Designing a nanobody against the phage tail tube protein GTA-gp10

The target is the phage tail tube protein GTA-gp10 from Pseudomonadota: MMPEIVTDHAGRKLQLRRLGVVEQMRLFKALGPELSANEAYMRGAMIGAAVAMIDGVPVPFPTNEATLEAVLERIGLGAMPAILAALQPPDDASLAAQAGN

The starting nanobody, numbered sequentially along its chain: QVQLQESGGGLVQAGGSLRLSCAASGSISGFSIMGWYRQAPGKLRELVAAIFITGSLYYADSVKGRFTISRDNAKNTVYLQMNSLKAEDTAVYYCNAKRWRNILARDYWGQGTQVTVSS

The two are predicted to dock like this:
Amino acid sequence: MMPEIVTDHAGRKLQLRRLGVVEQMRLFKALGPELSANEAYMRGAMIGAAVAMIDGVPVPFPTNEATLEAVLERIGLGAMPAILAALQPPDDASLAAQAGN
Amino acid sequence: QVQLQESGGGLVQAGGSLRLSCAASGSISGFSIMGWYRQAPGKLRELVAAIFITGSLYYADSVKGRFTISRDNAKNTVYLQMNSLKAEDTAVYYCNAKRWRNILARDYWGQGTQVTVSS
Repeated sequence: MMPEIVTDHAGRKLQLRRLGVVEQMRLFKALGPELSANEAYMRGAMIGAAVAMIDGVPVPFPTNEATLEAVLERIGLGAMPAILAALQPPDDASLAAQAGN
Repeated sequence: QVQLQESGGGLVQAGGSLRLSCAASGSISGFSIMGWYRQAPGKLRELVAAIFITGSLYYADSVKGRFTISRDNAKNTVYLQMNSLKAEDTAVYYCNAKRWRNILARDYWGQGTQVTVSS
């Protein structure tokens, strides 16, 4: 899969990585079952894990709660719209969600 | 579309045991998380136990040591063994299967099965 690059509102280039089954398993192991069962926390973890580089500087894959939170701090709230748009299908079409099986 | 069907609920005396089953209409091997929630009257639905695609297990503190979750991929079925039941375990129990796609979780729910524990 070719890497996807998104630009945030401040002009930073964020390179995204694929979040397949292996990445999900790594996150489940990194966070443990209690945090992984928290859907809101796990959504943040997926966002944090999806960013591979910021302006060419590598972002490590999260290995625990603390490293995930550090990654999210580097990403910042200002980058979230660009990341979310790249990781989700078009807004209204995704609610019809038959493709989401 | 996977459909989930619970069975095994009923009335049981305190200290007794029940085994809940959740049969899926298709393969369960691809779900990120499968588990059991419960909802007592007037309370929010709560996660009771879950089994992750990694094999890791989650149990709510209120059921640790008394409940055991397991799965049988060949039968596409998830089980909840409930031992040493207490009155506070009385609730409707729901099977849930969750699949993460990027940052979205897709949930599949059963219809629920009533568990009533008499004192």

Every structure and binding outcome here is a computational prediction, not a measurement.

1. Q: What does D107→N do in the nanobody's CDR3? A: It is expected to enhance affinity. D107 puts a negative charge close to the target's E39, whereas neutral N107 hydrogen-bonds to it. Trading repulsion for attraction probably outweighs the loss of a hydrogen bond from the binder's Q1 to the target's N101. This design becomes the parent, the best so far and the base for further swaps.

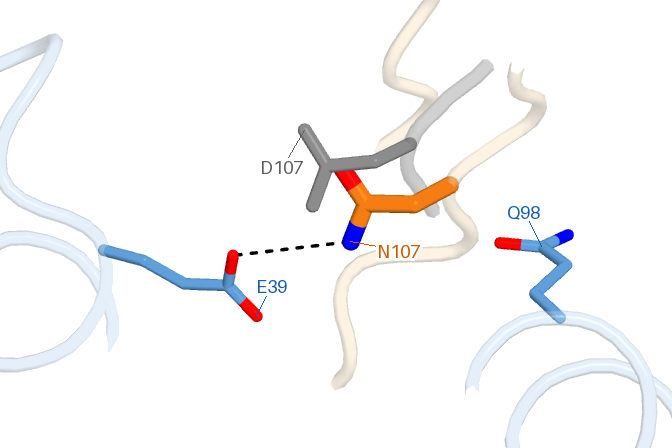
D107→N near E39 and Q98, with the old side chain gray, the new one orange and target residues blue. Here and below, any dashes link polar atoms that lie close in one sampled model; the text counts only contacts that most of the models share.

2. Q: How does I53→L/N102→S, spanning CDR2 and CDR3, fare? A: The result is a large predicted loss, and the parent stays. In the parent, I53 rests against the target's F28, while N102 only grazes L19, M46 and L87. The new design cannot be placed reliably on the target, and this pair alone cannot show which swap is responsible.

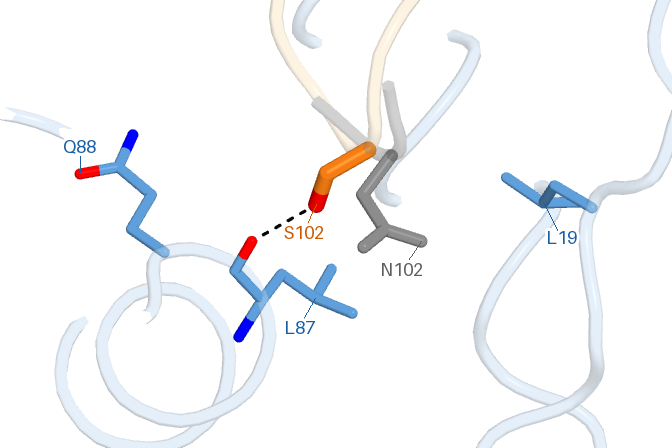
N102→S beside the target's L19, L87 and Q88.

3. Q: What about F52→Y/W100→M? A: Affinity is expected to drop sharply, so neither swap is kept. F52 in CDR2 nestles among the target's F28, P33, S36 and A37, and W100 in CDR3 lies against E39, M42, R43 and M46. No trustworthy complex emerges. The added hydroxyl may crowd one patch, or methionine may underfill the other.

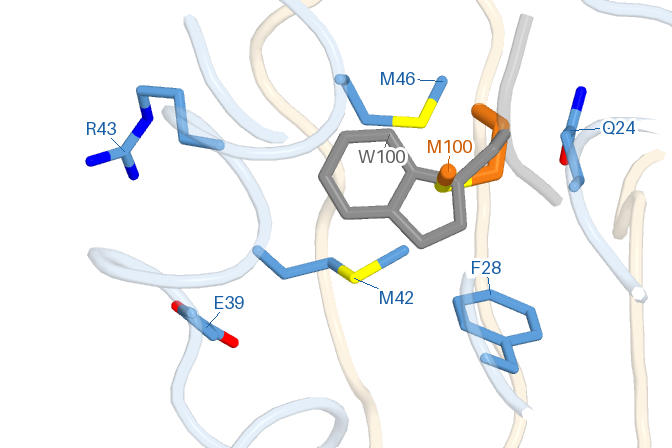
W100→M among the target's Q24, F28, E39, M42, R43 and M46.

4. Q: What happens with A105→G in CDR3? A: A large predicted loss leaves the parent in place. The methyl group of A105 sits against the target's E39, and without it the binding geometry is uncertain. Glycine may cost both that contact and some of the loop's rigidity.

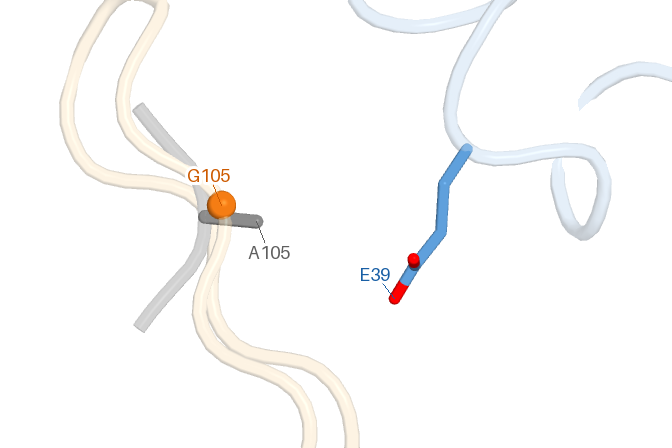
A105→G next to the target's E39.

5. Q: How does Y58→F/N107→D compare? A: It is expected to reduce affinity and is dropped. In CDR2, F58 touches the target's P33 and E34 just as tyrosine does. D107, however, gives up the hydrogen bond to E39 and restores the like charges. Given the first design, that reversal is the likelier cause.

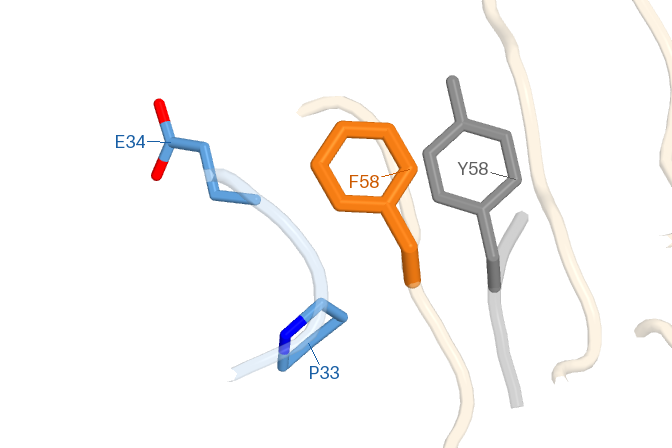
Y58→F against the target's P33 and E34.

6. Q: What comes of N102→Y/I103→W in CDR3? A: The pair brings a steep predicted loss and is set aside. The parent's I103 fits against a hydrophobic target patch of M46, I47, L84 and L87. Adjacent aromatic rings may be too bulky here, but with no dependable model of the complex, neither can be singled out.

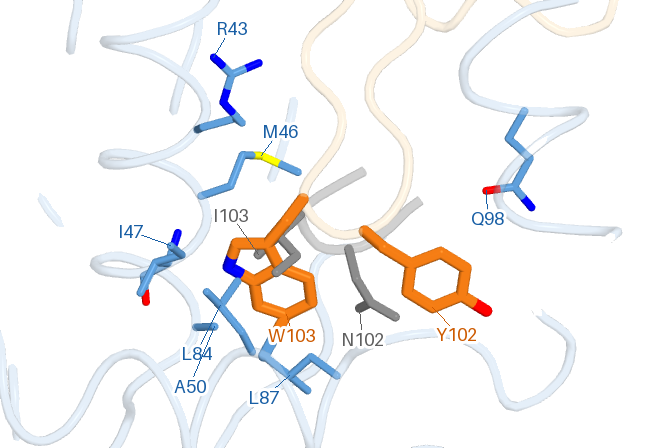
N102→Y/I103→W near the target's R43, M46, I47, L84 and L87.

7. Q: And I53→L by itself? A: Predicted affinity is essentially unchanged, and the parent keeps I53. Leucine holds the contact with the target's F28 and also reaches M25, so either hydrophobic shape seems to suit. This points to N102→S, alone or in combination, as the trouble in the second design.

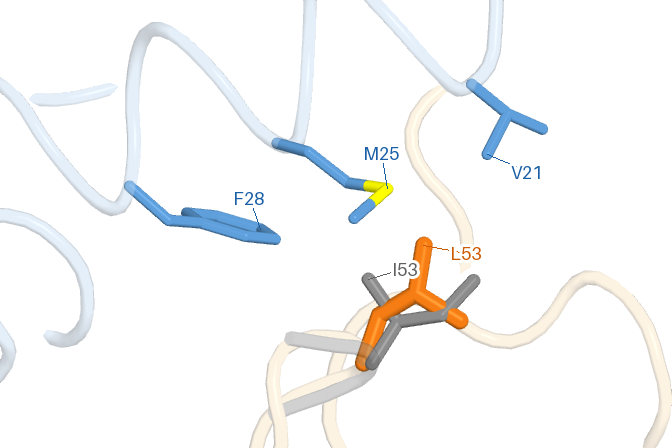
I53→L beside the target's V21, M25 and F28.

8. Q: What does S32→H do in CDR1? A: It gives a predicted loss and is not kept. S32 hydrogen-bonds to the target's Q24 while tucked against F28. The histidine design has no reliable placement, perhaps because a ring cannot fit where the small hydroxyl does.

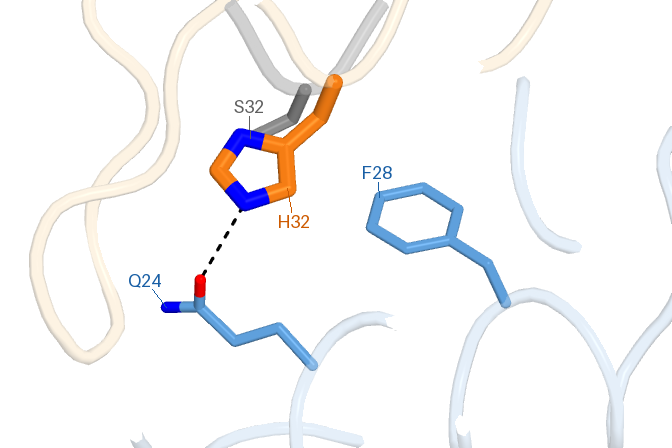
S32→H near the target's Q24 and F28.

9. Q: How does W100→H fare? A: It is expected to reduce affinity greatly, so tryptophan stays. W100 covers the target's E39, M42, R43 and M46, and its backbone hydrogen-bonds to Q24. With histidine, the complex is no longer convincingly modelled. A smaller, more polar ring probably cannot cover that surface, which fits the earlier result with methionine too.

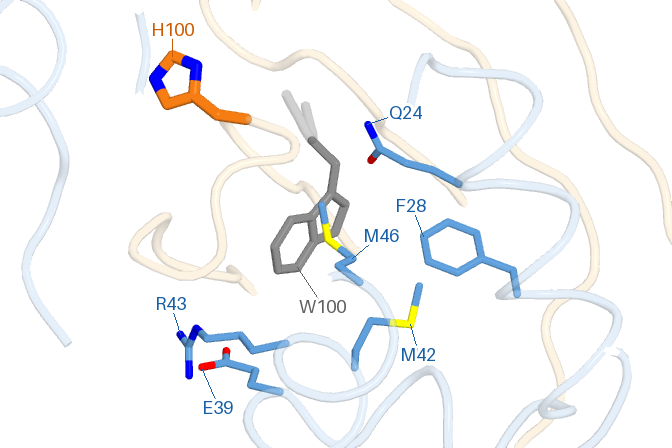
W100→H among the target's Q24, F28, E39, M42, R43 and M46.

10. Q: What is the effect of G30→S/L104→W? A: A predicted gain makes this the new parent. Position 30 in CDR1 has no consistent target contact before or after. L104 in CDR3 has none either, but W104 lies against the target's R43, Q88 and P89 and hydrogen-bonds to the backbone of L87. Tryptophan's reach and polar NH plausibly explain the gain, although the swaps are not tested separately.

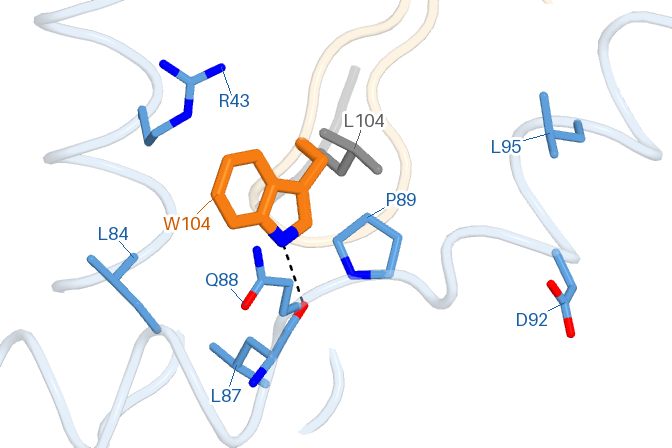
L104→W near the target's R43, L87, Q88 and P89.

11. Q: What does I103→M change? A: It is expected to reduce affinity, and the parent stands. I103 contacts the target's M46, I47 and L87, with a backbone hydrogen bond to R43. Methionine touches R43, I47, L84 and L87 but loses M46 and that bond, while the binder's W104 loses contact with R43. Branched isoleucine seems to seat this stretch of loop better.

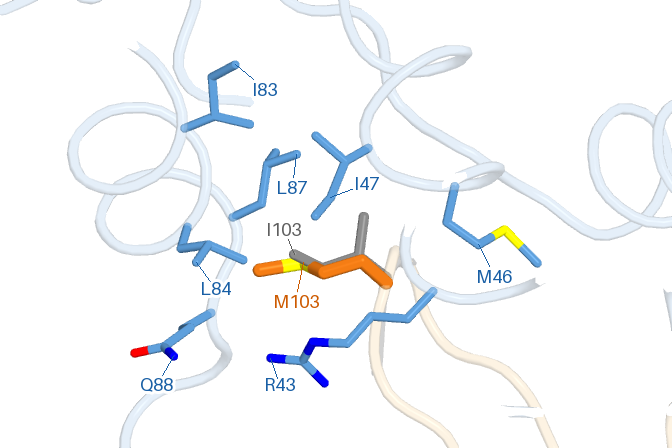
I103→M among the target's R43, M46, I47, L84 and L87.

12. Q: What follows from I33→Q/N102→Q? A: The pair is expected to enhance affinity and becomes the parent. Position 33 in CDR1 only brushes the target either way. Q102, longer than asparagine by a methylene, hydrogen-bonds to the target's backbone at R17 and L19 and rests against L19 and L87. Elsewhere, the binder's Y58 gains contact with A37 and its T54 loses F28. The new bonds are the likeliest source of the gain, though neither swap is isolated.

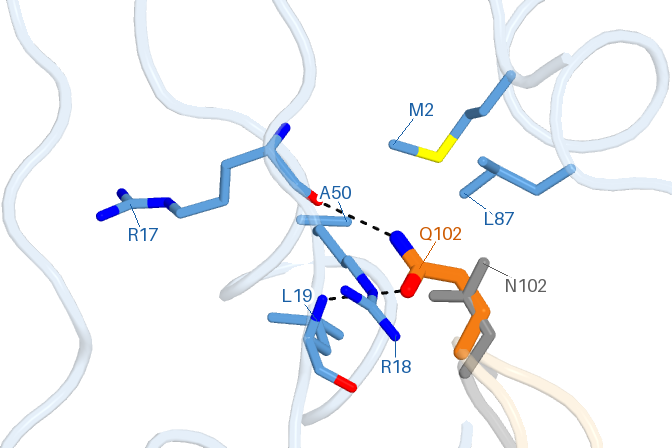
N102→Q near the target's R17, R18, L19 and L87.

13. Q: How about Q102→L/R106→M in CDR3? A: This is a predicted loss, so both are discarded. Leucine's side chain cannot hydrogen-bond to the target's backbone, and it only skims M46 and L87. M106 meets the target's A93, whereas arginine just brushes Q98. That added contact apparently cannot offset the missing bonds.

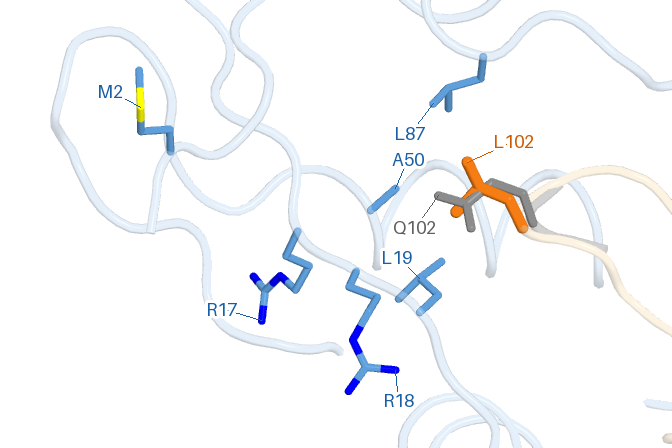
Q102→L near the target's R17, R18, L19 and L87.

14. Q: What does R106→Q do alone? A: It leaves predicted affinity about the same and is not carried forward. Q106 settles against the target's P90, as does the binder's R101, and W104 picks up the target's L84. These extra contacts bring no clear benefit, suggesting that position 106 contributes little.

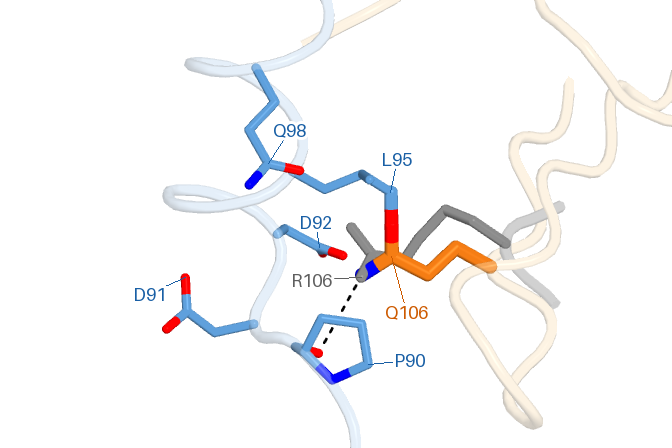
R106→Q near the target's P90, D91, D92 and Q98.

15. Q: What happens with I103→D? A: A large predicted loss follows, and isoleucine stays. Aspartate still touches the target's I47 and L87 but loses M46 and the backbone bond to R43. Its binder neighbors suffer too: Q102 loses its bond to R17 and its packing against L19, and W104 its bond to L87. A charge on this oily patch probably unsettles the whole segment.

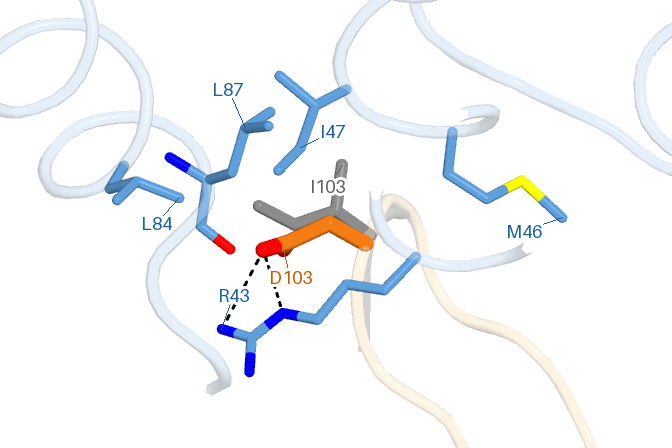
I103→D among the target's R43, M46, I47, L84 and L87.

16. Q: What is the outcome of T54→P/Q102→G? A: Affinity is expected to fall, so the parent is retained. In CDR2, P54 touches the target's M25 as threonine does. G102 forfeits glutamine's hydrogen bonds and scarcely reaches the target's L19 and M46. The binder's I53 gains contact with M25 and its W100 with Q24, but the lost bonds probably matter more, as with leucine at 102.

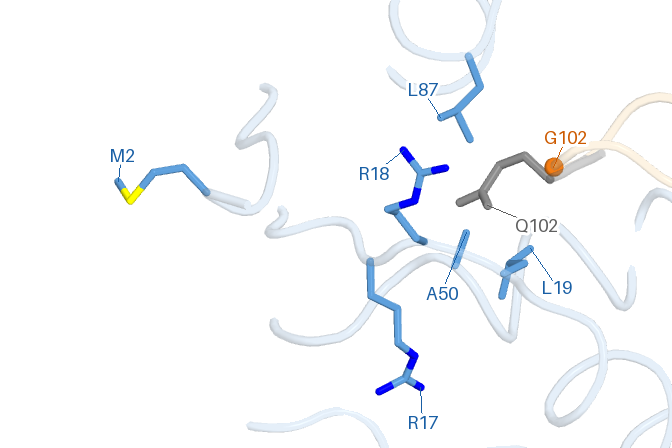
Q102→G near the target's R17, R18, L19 and L87.

The best design overall is the twelfth, carrying G30→S/I33→Q/N102→Q/L104→W/D107→N. It shows a large predicted gain over the start, with a confidently modelled interface.

Its sequence is: QVQLQESGGGLVQAGGSLRLSCAASGSISSFSQMGWYRQAPGKLRELVAAIFITGSLYYADSVKGRFTISRDNAKNTVYLQMNSLKAEDTAVYYCNAKRWRQIWARNYWGQGTQVTVSS

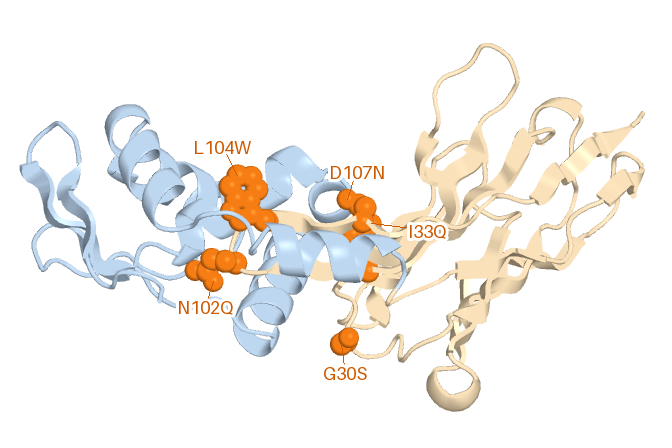
The whole final complex, with the target pale blue, the binder pale orange and side chains that differ from the start as orange spheres.

What does this target want from a binder? The predictions favor a CDR3 with a broad tryptophan at 100 over the target's M42 and M46, a branched hydrophobic isoleucine at 103, and a tryptophan at 104 reaching Q88 and P89. At 102, they favor a polar side chain long enough to bond to the target's backbone, as glutamine does. Around the target's E39, the preferred binder has a salt bridge from K98, a small alanine at 105 and a neutral hydrogen-bond donor at 107.

On the target's F28 side, the favored binder keeps a small serine at 32, aromatic rings at 52 and 58, and isoleucine or leucine at 53. The predictions argue against negative charge at 103 or 107, methionine at 103, glycine at 105, histidine at 32, a smaller side chain at 100, and giving up the hydrogen bonds at 102.